Target, the SKP1 component POZ domain-containing protein of Vitrella brassicaformis: MIKVQSADGELVEIPLEAARRSNVVKGILEGASDESQITLPIDAHLLNMVFHKYCGHYAGREIPVIKPPLQSTDHIGEVLLLEREVLGTADRQELYQVMKAADCLDLQSLLQLTYAAMACHIRFDQTGPAVALSKRSRLVKL

Starting nanobody binder, numbered sequentially along its chain: EVQLVESGGGVVQPGGSLRLSCVASRITSRNYLMAWYRQTPGNQRDWLATIFDERAINYADSVKGRFTVSRDNAKNTVYLQMNSLRPEDTALYYCRDLKGGYWGQGTLVTVSS

Backbone model:
Amino acid sequence: MIKVQSADGELVEIPLEAARRSNVVKGILEGASDESQITLPIDAHLLNMVFHKYCGHYAGREIPVIKPPLQSTDHIGEVLLLEREVLGTADRQELYQVMKAADCLDLQSLLQLTYAAMACHIRFDQTGPAVALSKRSRLVKL
Amino acid sequence: EVQLVESGGGVVQPGGSLRLSCVASRITSRNYLMAWYRQTPGNQRDWLATIFDERAINYADSVKGRFTVSRDNAKNTVYLQMNSLRPEDTALYYCRDLKGGYWGQGTLVTVSS
């Protein structure tokens, strides 16, 4: 466990395995003593979502590669369900906050997931009815 | 895309001080993360310090209390104030944009009597 002081002044303890998934935290730890406290500009809630919820879901496992979003509605659904399962953000604003935290921490797998999920939300909002009709046959003769 | 230019390196006697600068071009003032590293020949680059903002600064144990990192966002510049320099601090010093993974070309610091 390592100790992290959050931007909102809370002390959050993070498993070492989870911390090392962040290239930023990993780099700091390589130069720090084992008992060093690290200060991050991230609120405690987001630290818990990133290091306990997301990293806890994949504890002791490799994180799967997130396929890039495609035009298929099946892939959009898969990305959004995965985000719901491993993060369960309350709304897109919280998803965006998690994405900014992943970017700040250079946690590439989470950044990829949150970017993919944001892109899927935007495309789904813009193409909902049109996407539903994307596979229709030509029926104008009828 | 970021280009980083370090400056302020030179030759100094043990116990002396130097101030390094790292100027970032094309960087926007987003949630960017800057770090200082150093490298001796034949070795990996060693992390020295990271600055997120003035409240979130971390130092390697080897330089804690002797080195101070600071930033001037208006100038897109990060500084490394090095005090009580030792011969072991002789190295090529780099700044790094941790978000993008970009490195500067480095500035040489030599500490010798």
């Amino acid at each position: 466990m390592i100790k992290v002081q959050s931007a909102d002044g809370e002390l959050v303890e993070i498993p070492l395995e989870a911390a090392r998934r962040s290239n930023v935290v990993k780099g700091i730890l390589e130069g720090a003593s084992d008992e060093s406290q690290i200060t991050l500009p991230i609120d405690a809630h987001l630290l818990n979502m990133v290091f306990h919820k997301y990293c806890g879901h994949y504890a002791g496992r490799e994180i799967p590669v997130i396929k890039p979003p495609l035009q298929s509605t099946d892939h959009i659904g898969e990305v959004l369900l995965l985000e719901r399962e491993v993060l369960g953000t309350a709304d897109r604003q919280e998803l965006y906050q998690v994405m900014k935290a992943a970017d700040c921490l250079d946690l590439q797998s989470l950044l990829q997931l949150t970017y993919a999920a944001m892109a899927c939300h935007i495309r789904f909002d813009q193409t909902g009815p049109a996407v539903a009709l994307s596979k229709r046959s030509r029926l104008v003769k009828l | 895309e970021v280009q980083l230019v370090e400056s302020g390196g030179g030759v100094v006697q043990p116990g002396g001080s130097l101030r390094l600068s790292c100027v970032a071009s094309r960087i926007t003032s987003r949630n960017y993360l800057m770090a200082w590293y150093r490298q001796t020949p034949g070795n990996q680059r060693d992390w020295l310090a990271t600055i997120f903002d003035e409240r979130a600064i971390n130092y390697a144990d080897s330089v804690k209390g002797r080195f101070t990192v600071s930033r001037d966002n208006a100038k897109n510049t990060v500084y490394l104030q090095m005090n009580s320099l030792r011969p072991e601090d002789t190295a090529l010093y780099y700044c790094r944009d941790l978000k993008g993974g970009y490195w500067g070309q480095g500035t040489l610091v030599t500490v010798s009597s």

All structures and binding effects here are model predictions, so experiments might show something different.

## Position 99

Is changing the binder's lysine 99 to aspartate an upgrade? No, it is a predicted downgrade from the starting design, our first reference. Lys99, in CDR3, forms a salt bridge with target Asp103, while the mutant has no reliable pose. Aspartate probably turns that attraction into repulsion.

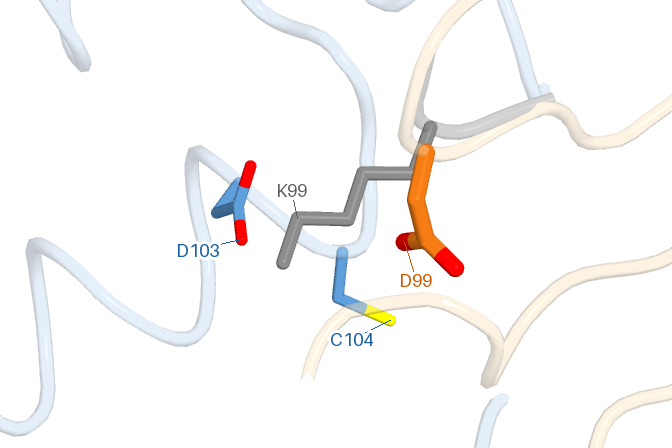
Lysine 99 to aspartate, overlaid on the reference pose, with the old side chain gray, the new one orange, and target Asp103 and Cys104 blue. Only one of the repeated predictions is pictured each time, with dashes for its possible hydrogen bonds; only those that persist from model to model count as bonds in the text.

## Positions 50 and 58

Does changing the binder's threonine 50 to leucine and asparagine 58 to isoleucine impair binding? Yes, predicted binding is impaired. Both original CDR2 residues touch target Ile28, and Asn58 also meets target Ile38 and hydrogen-bonds to the Thr39 backbone. The mutant's placement is uncertain, but an isoleucine side chain cannot make that bond, which may contribute.

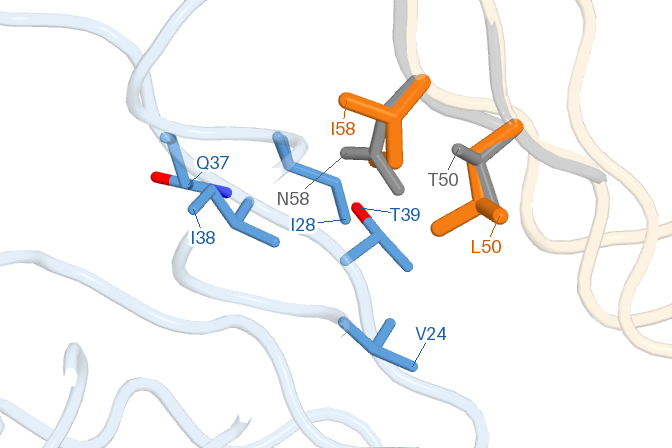
Threonine 50 to leucine and asparagine 58 to isoleucine, overlaid near target Ile28, Ile38 and Thr39.

## Positions 52 and 98

Is complex formation favoured or disfavoured by changing the binder's phenylalanine 52 to glutamine and leucine 98 to phenylalanine? Disfavoured, the model predicts. Phe52 covers a hydrophobic target patch of Val24, Ile28, Leu40, Pro41 and Cys104, whereas Leu98 only grazes Val24. No clear pose emerges. Polar glutamine plausibly suits the patch poorly, though the changes are not separated.

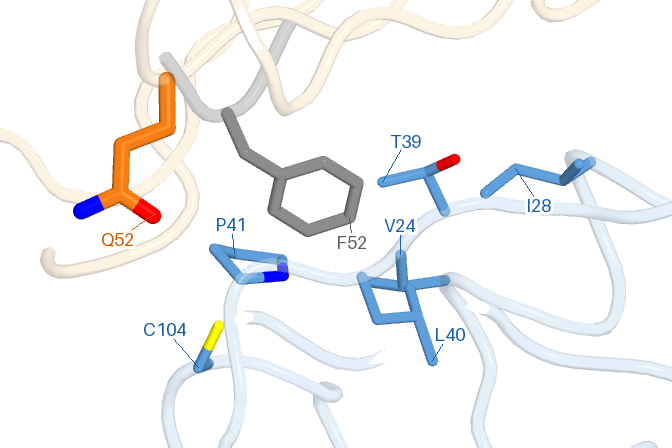
Phenylalanine 52 to glutamine, beside target Val24, Ile28, Leu40, Pro41 and Cys104.

## Position 53

Is changing the binder's aspartate 53 to glycine an upgrade? No, a computed downgrade. Asp53 only brushes target Pro41 and the mutant cannot be placed reliably, so contacts explain little. Glycine may make CDR2 too flexible.

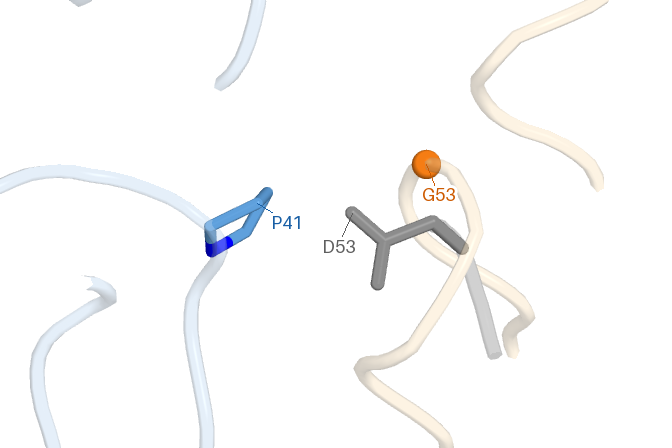
Aspartate 53 to glycine, overlaid near target Pro41.

## Positions 28 and 55

Does changing the binder's threonine 28 to isoleucine and arginine 55 to aspartate impair binding? Yes, binding is expected to weaken. Binder Thr28, in CDR1, has no lasting target contact, and Arg55 hardly reaches target Thr39. With the mutant's pose unresolved, the contacts leave this loss unexplained.

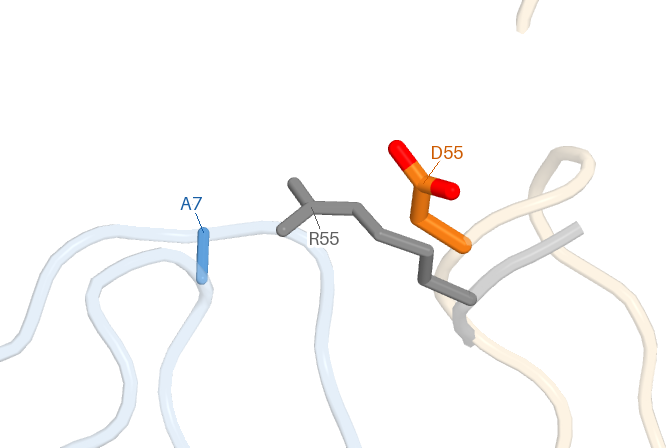
Arginine 55 to aspartate, with target Ala7.

## Positions 52 and 55

Does changing the binder's phenylalanine 52 to valine and arginine 55 to methionine favour or disfavour the complex? It disfavours it in the prediction. No dependable pose is found. Valine is hydrophobic but probably too small to span the target surface under Phe52, although Met55 may share responsibility.

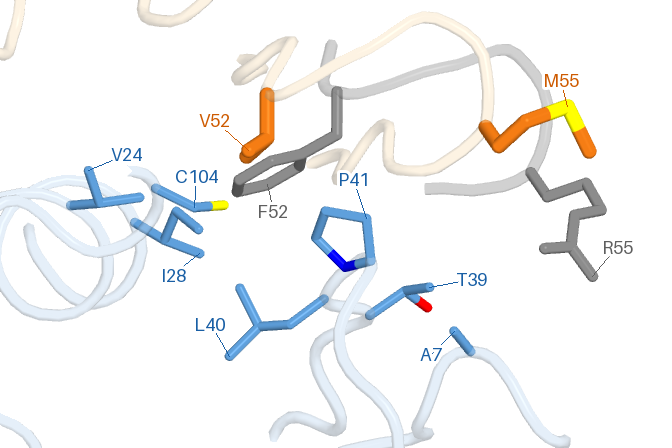
Phenylalanine 52 to valine and arginine 55 to methionine, with target Val24, Thr39, Leu40 and Pro41.

## Position 98

Is changing the binder's leucine 98 to tyrosine an upgrade? No, more of a predicted sidegrade, so the starting design remains the reference. Leu98 skims target Val24, while Tyr98 rests against target Gly27 and hydrogen-bonds to its backbone. The new bond may only repay the cost of taking those polar groups out of water.

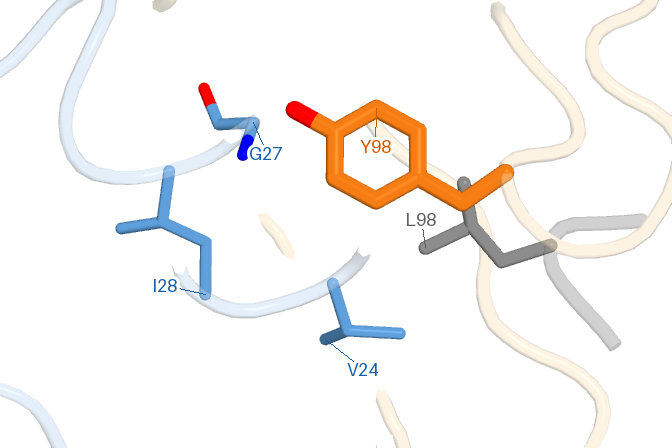
Leucine 98 to tyrosine, beside target Val24, Gly27 and Ile28.

## Positions 53 and 58

Does changing the binder's aspartate 53 to serine and asparagine 58 to aspartate impair binding? No, it greatly improves predicted binding, and this mutant becomes the reference. Ser53 gives up a faint contact with target Pro41. Asp58 keeps the hydrogen bond to the target's Thr39 backbone and lies against that residue instead of Ile28 and Ile38.

The pose also shifts: the binder's framework Trp47 gains a backbone-to-backbone hydrogen bond with target Gly31, and binder Leu98 meets target Gly27. Moving the negative charge along CDR2 may allow a better seating, but neither change can take the credit alone.

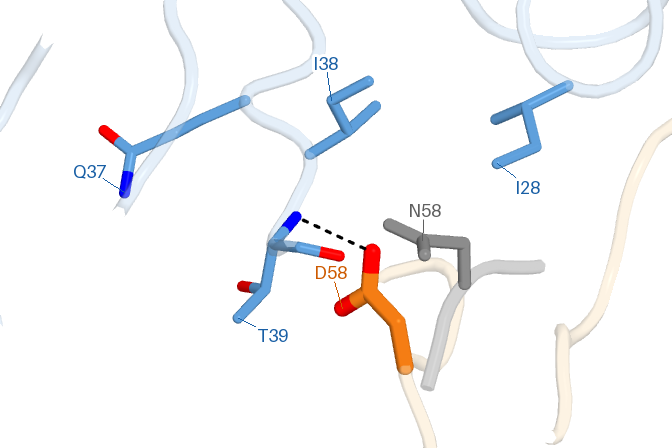
Asparagine 58 to aspartate, beside target Ile28, Gln37, Ile38 and Thr39.

## Positions 54 and 55

Is complex formation favoured or disfavoured by changing the binder's glutamate 54 to asparagine and arginine 55 to glycine? Strongly disfavoured, by prediction. Neither original residue holds a steady contact with the target, and the mutant lacks a trustworthy pose, so contacts offer no explanation.

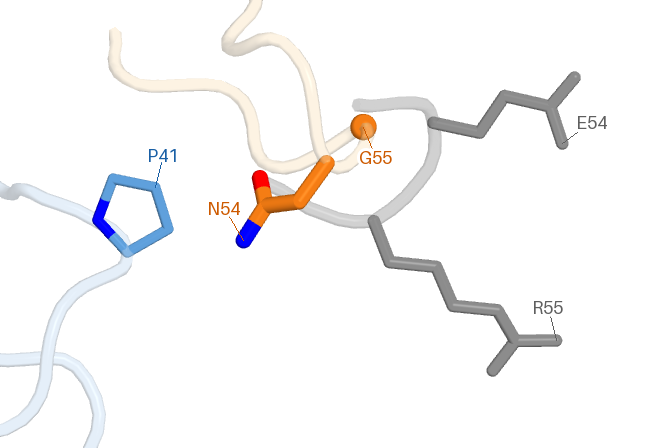
Glutamate 54 to asparagine and arginine 55 to glycine, overlaid near target Pro41.

## Position 54

Is changing only the binder's glutamate 54 to asparagine an upgrade? No, a large predicted downgrade. The pose is again uncertain, so this change suffices to unsettle the current reference. Since Glu54 has no stable target partner, the effect may be indirect, through charge or loop shape.

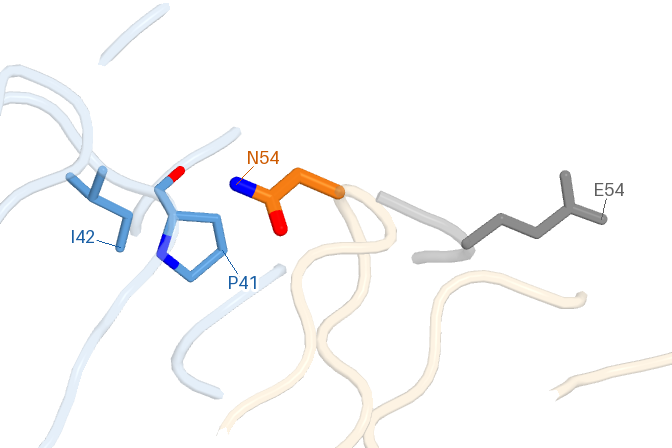
Glutamate 54 to asparagine, overlaid near target Pro41 and Ile42.

## Positions 98 and 99

Does changing the binder's leucine 98 to valine and lysine 99 to tyrosine impair binding? Yes, modelled binding is severely impaired. In the reference, Leu98 lies on the target's helical Val24, Gly27 and Ile28, while Lys99 bonds to both the carboxylate and backbone of target Asp103 and touches Asp106. The mutant finds no convincing pose. Valine has less reach and tyrosine cannot form the salt bridge, so either could matter.

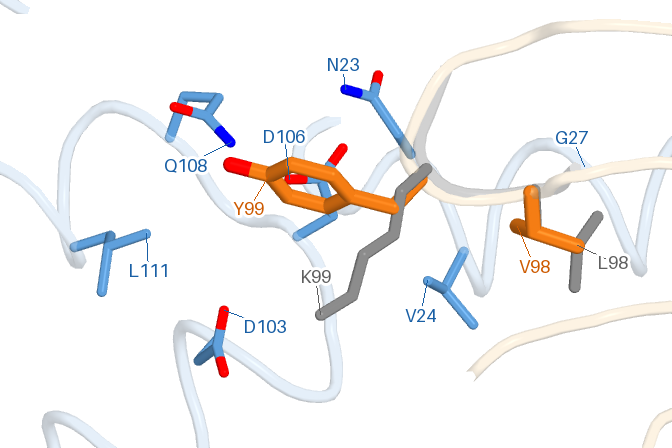
Leucine 98 to valine and lysine 99 to tyrosine, overlaid near target Val24, Gly27, Asp103 and Asp106.

## Positions 33 and 98

Does changing the binder's leucine 33 to valine and leucine 98 to isoleucine favour or disfavour the complex? It is predicted to disfavour it strongly. Both leucines touch target Val24, and the mutant's placement is unclear. The replacements remain hydrophobic but branch nearer the backbone, suggesting that shape matters against this helix.

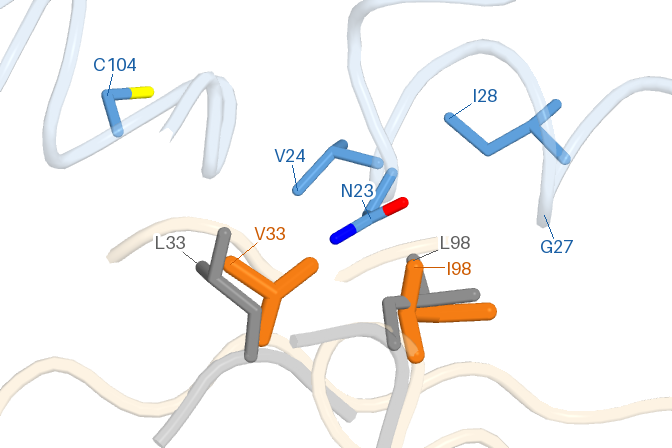
Leucine 33 to valine and leucine 98 to isoleucine, with target Val24, Gly27, Ile28 and Cys104.

## Positions 33 and 55

Is changing the binder's leucine 33 to isoleucine and arginine 55 to glycine an upgrade? Yes, a predicted upgrade, and both changes enter the reference. Ile33, in CDR1, keeps the contact with target Val24 and adds Cys104, while binder Phe52 leaves Val24. Gly55, like the arginine, makes no lasting contact. Isoleucine may fit the hydrophobic patch better, though glycine could also help the loop turn.

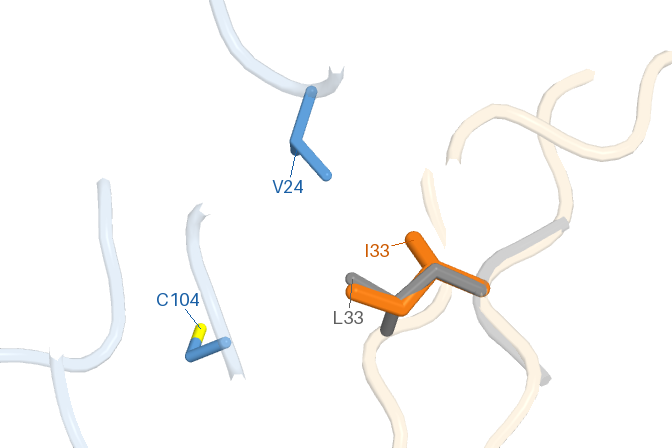
Leucine 33 to isoleucine, beside target Val24 and Cys104.

## Positions 52 and 99

Does changing the binder's phenylalanine 52 to tryptophan and lysine 99 to threonine impair binding? Yes, computed binding falls sharply. No reliable pose remains. Tryptophan may crowd target Leu40, Pro41 and Cys104, where Phe52 sits, and short, neutral threonine cannot replace the salt bridge to target Asp103.

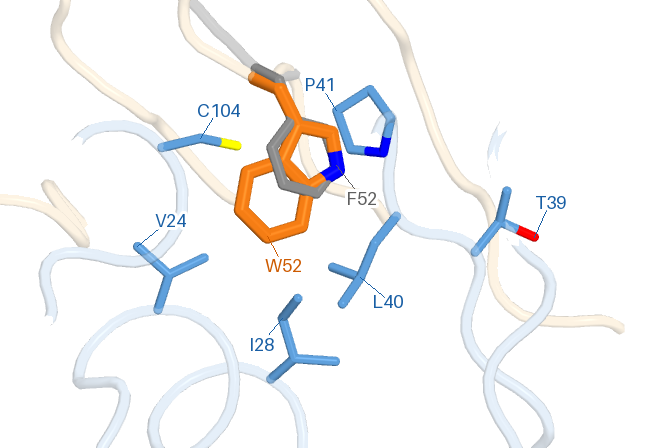
Phenylalanine 52 to tryptophan, overlaid near target Leu40, Pro41 and Cys104.

## Positions 30 and 58

Is complex formation favoured or disfavoured by changing the binder's arginine 30 to serine and aspartate 58 to asparagine? Disfavoured in the model. Neither residue at position 30 steadily engages the target. Asn58 retains the backbone bond to target Thr39 but lacks a second hydrogen bond that Asp58 now makes to that residue.

Elsewhere, binder Ile33 loses target Cys104, while binder Trp47 and Phe52 gain target Ala32 and Val24, respectively. A carboxylate may be the better partner for threonine's hydroxyl, although Ser30 cannot be excluded as a cause.

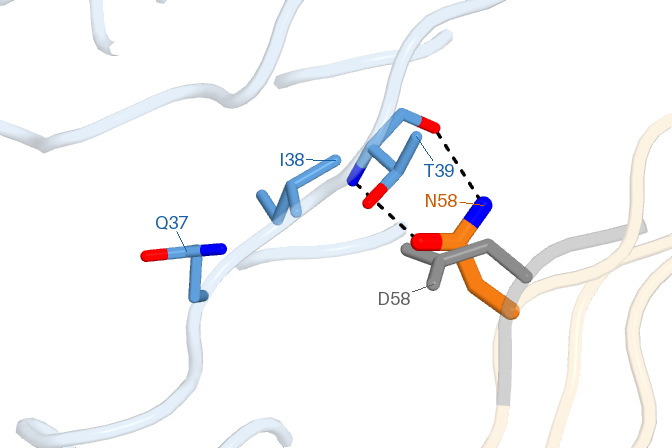
Aspartate 58 to asparagine, beside target Gln37, Ile38 and Thr39.

## Position 54 again

Is changing glutamate 54 to asparagine an upgrade in the current binder? No, a predicted sidegrade, and the reference keeps Glu54. Asn54 adds only a glancing contact with target Pro41. This mutant differs from the earlier, strongly disfavoured one carrying Asn54 and Gly55 only by having Ile33, which suggests that isoleucine makes the interface more tolerant.

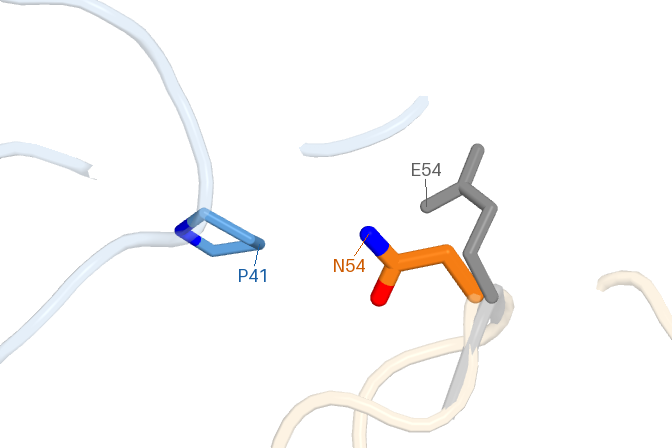
Glutamate 54 to asparagine, beside target Pro41.

## Position 57

Does changing the binder's isoleucine 57 to threonine impair binding? No, it improves predicted binding, and Thr57 joins the reference. Neither side chain holds on to the target, but binder Trp47 gains contact with target Ala32, and binder Asp58 with target Ile38. The smaller, polar residue may help indirectly by letting its neighbours settle.

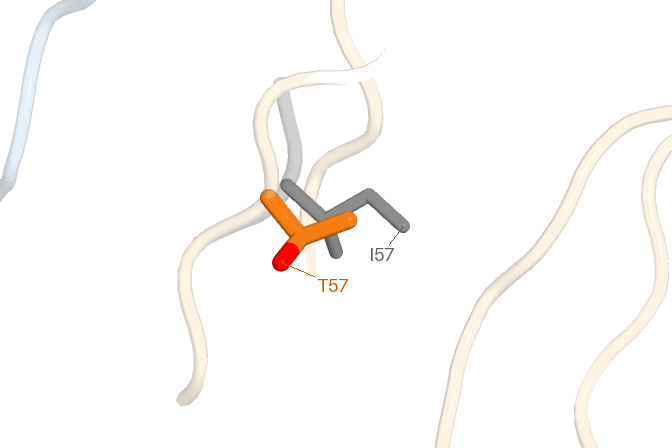
Isoleucine 57 to threonine, with no target residue close enough to draw.

## Positions 56 and 99

Does changing the binder's alanine 56 to leucine and lysine 99 to leucine favour or disfavour the complex? It is expected to disfavour it heavily. Ala56 sits against target Pro41, where leucine may be too bulky, and Leu99 cannot reproduce lysine's bonds to target Asp103. The mutant's pose is uncertain, and both changes may contribute.

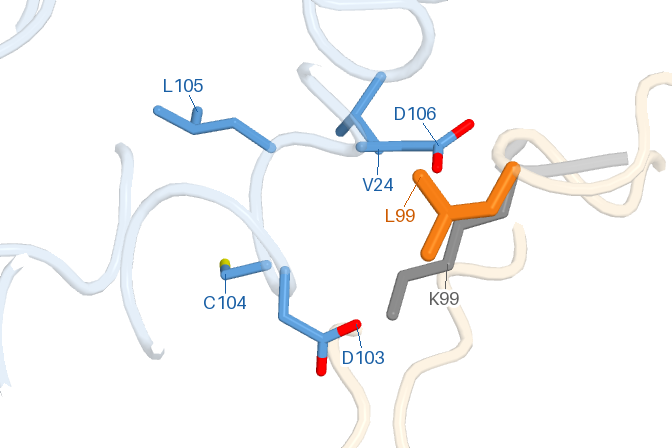
Lysine 99 to leucine, overlaid near target Asp103, Cys104 and Asp106.

## What the target wants

The best design, predicted to bind far better than the start, carries Ile33, Ser53, Gly55, Thr57 and Asp58: EVQLVESGGGVVQPGGSLRLSCVASRITSRNYIMAWYRQTPGNQRDWLATIFSEGATDYADSVKGRFTVSRDNAKNTVYLQMNSLRPEDTALYYCRDLKGGYWGQGTLVTVSS

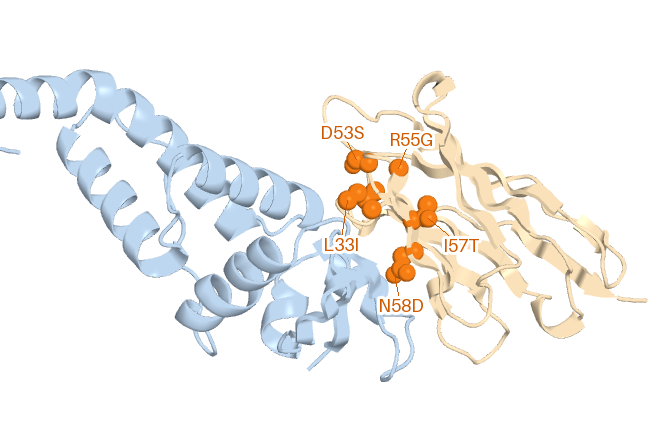
The final complex, with the target pale blue, the binder pale orange, and side chains that differ from the start as orange spheres.

The predictions favour a closely fitted hydrophobic centre. Binder Ile33 meets target Val24 and Cys104, binder Phe52 covers target Leu40, Pro41 and Cys104, and the binder's small Ala56 adjoins that proline. Binder Leu98 and Trp47 follow the target from Val24 to Ala32.

Around this centre, they favour a positive lysine at binder position 99 for target Asp103 and a hydrogen-bonding aspartate at 58 for target Thr39. The final model also pairs binder Arg96 with target Glu30 and binder Tyr37 with the target's Gly27 backbone, though no mutant tests these. Threonine is preferred to isoleucine at binder position 57 despite making no steady contact.

In the binder, the predictions argue against giving up Lys99, placing glycine at 53, or assuming that a residue without contacts, such as Glu54, is free to change. Replacing Phe52, enlarging Ala56, and putting valine or isoleucine at 98 also look unfavourable, though that evidence comes only from paired changes.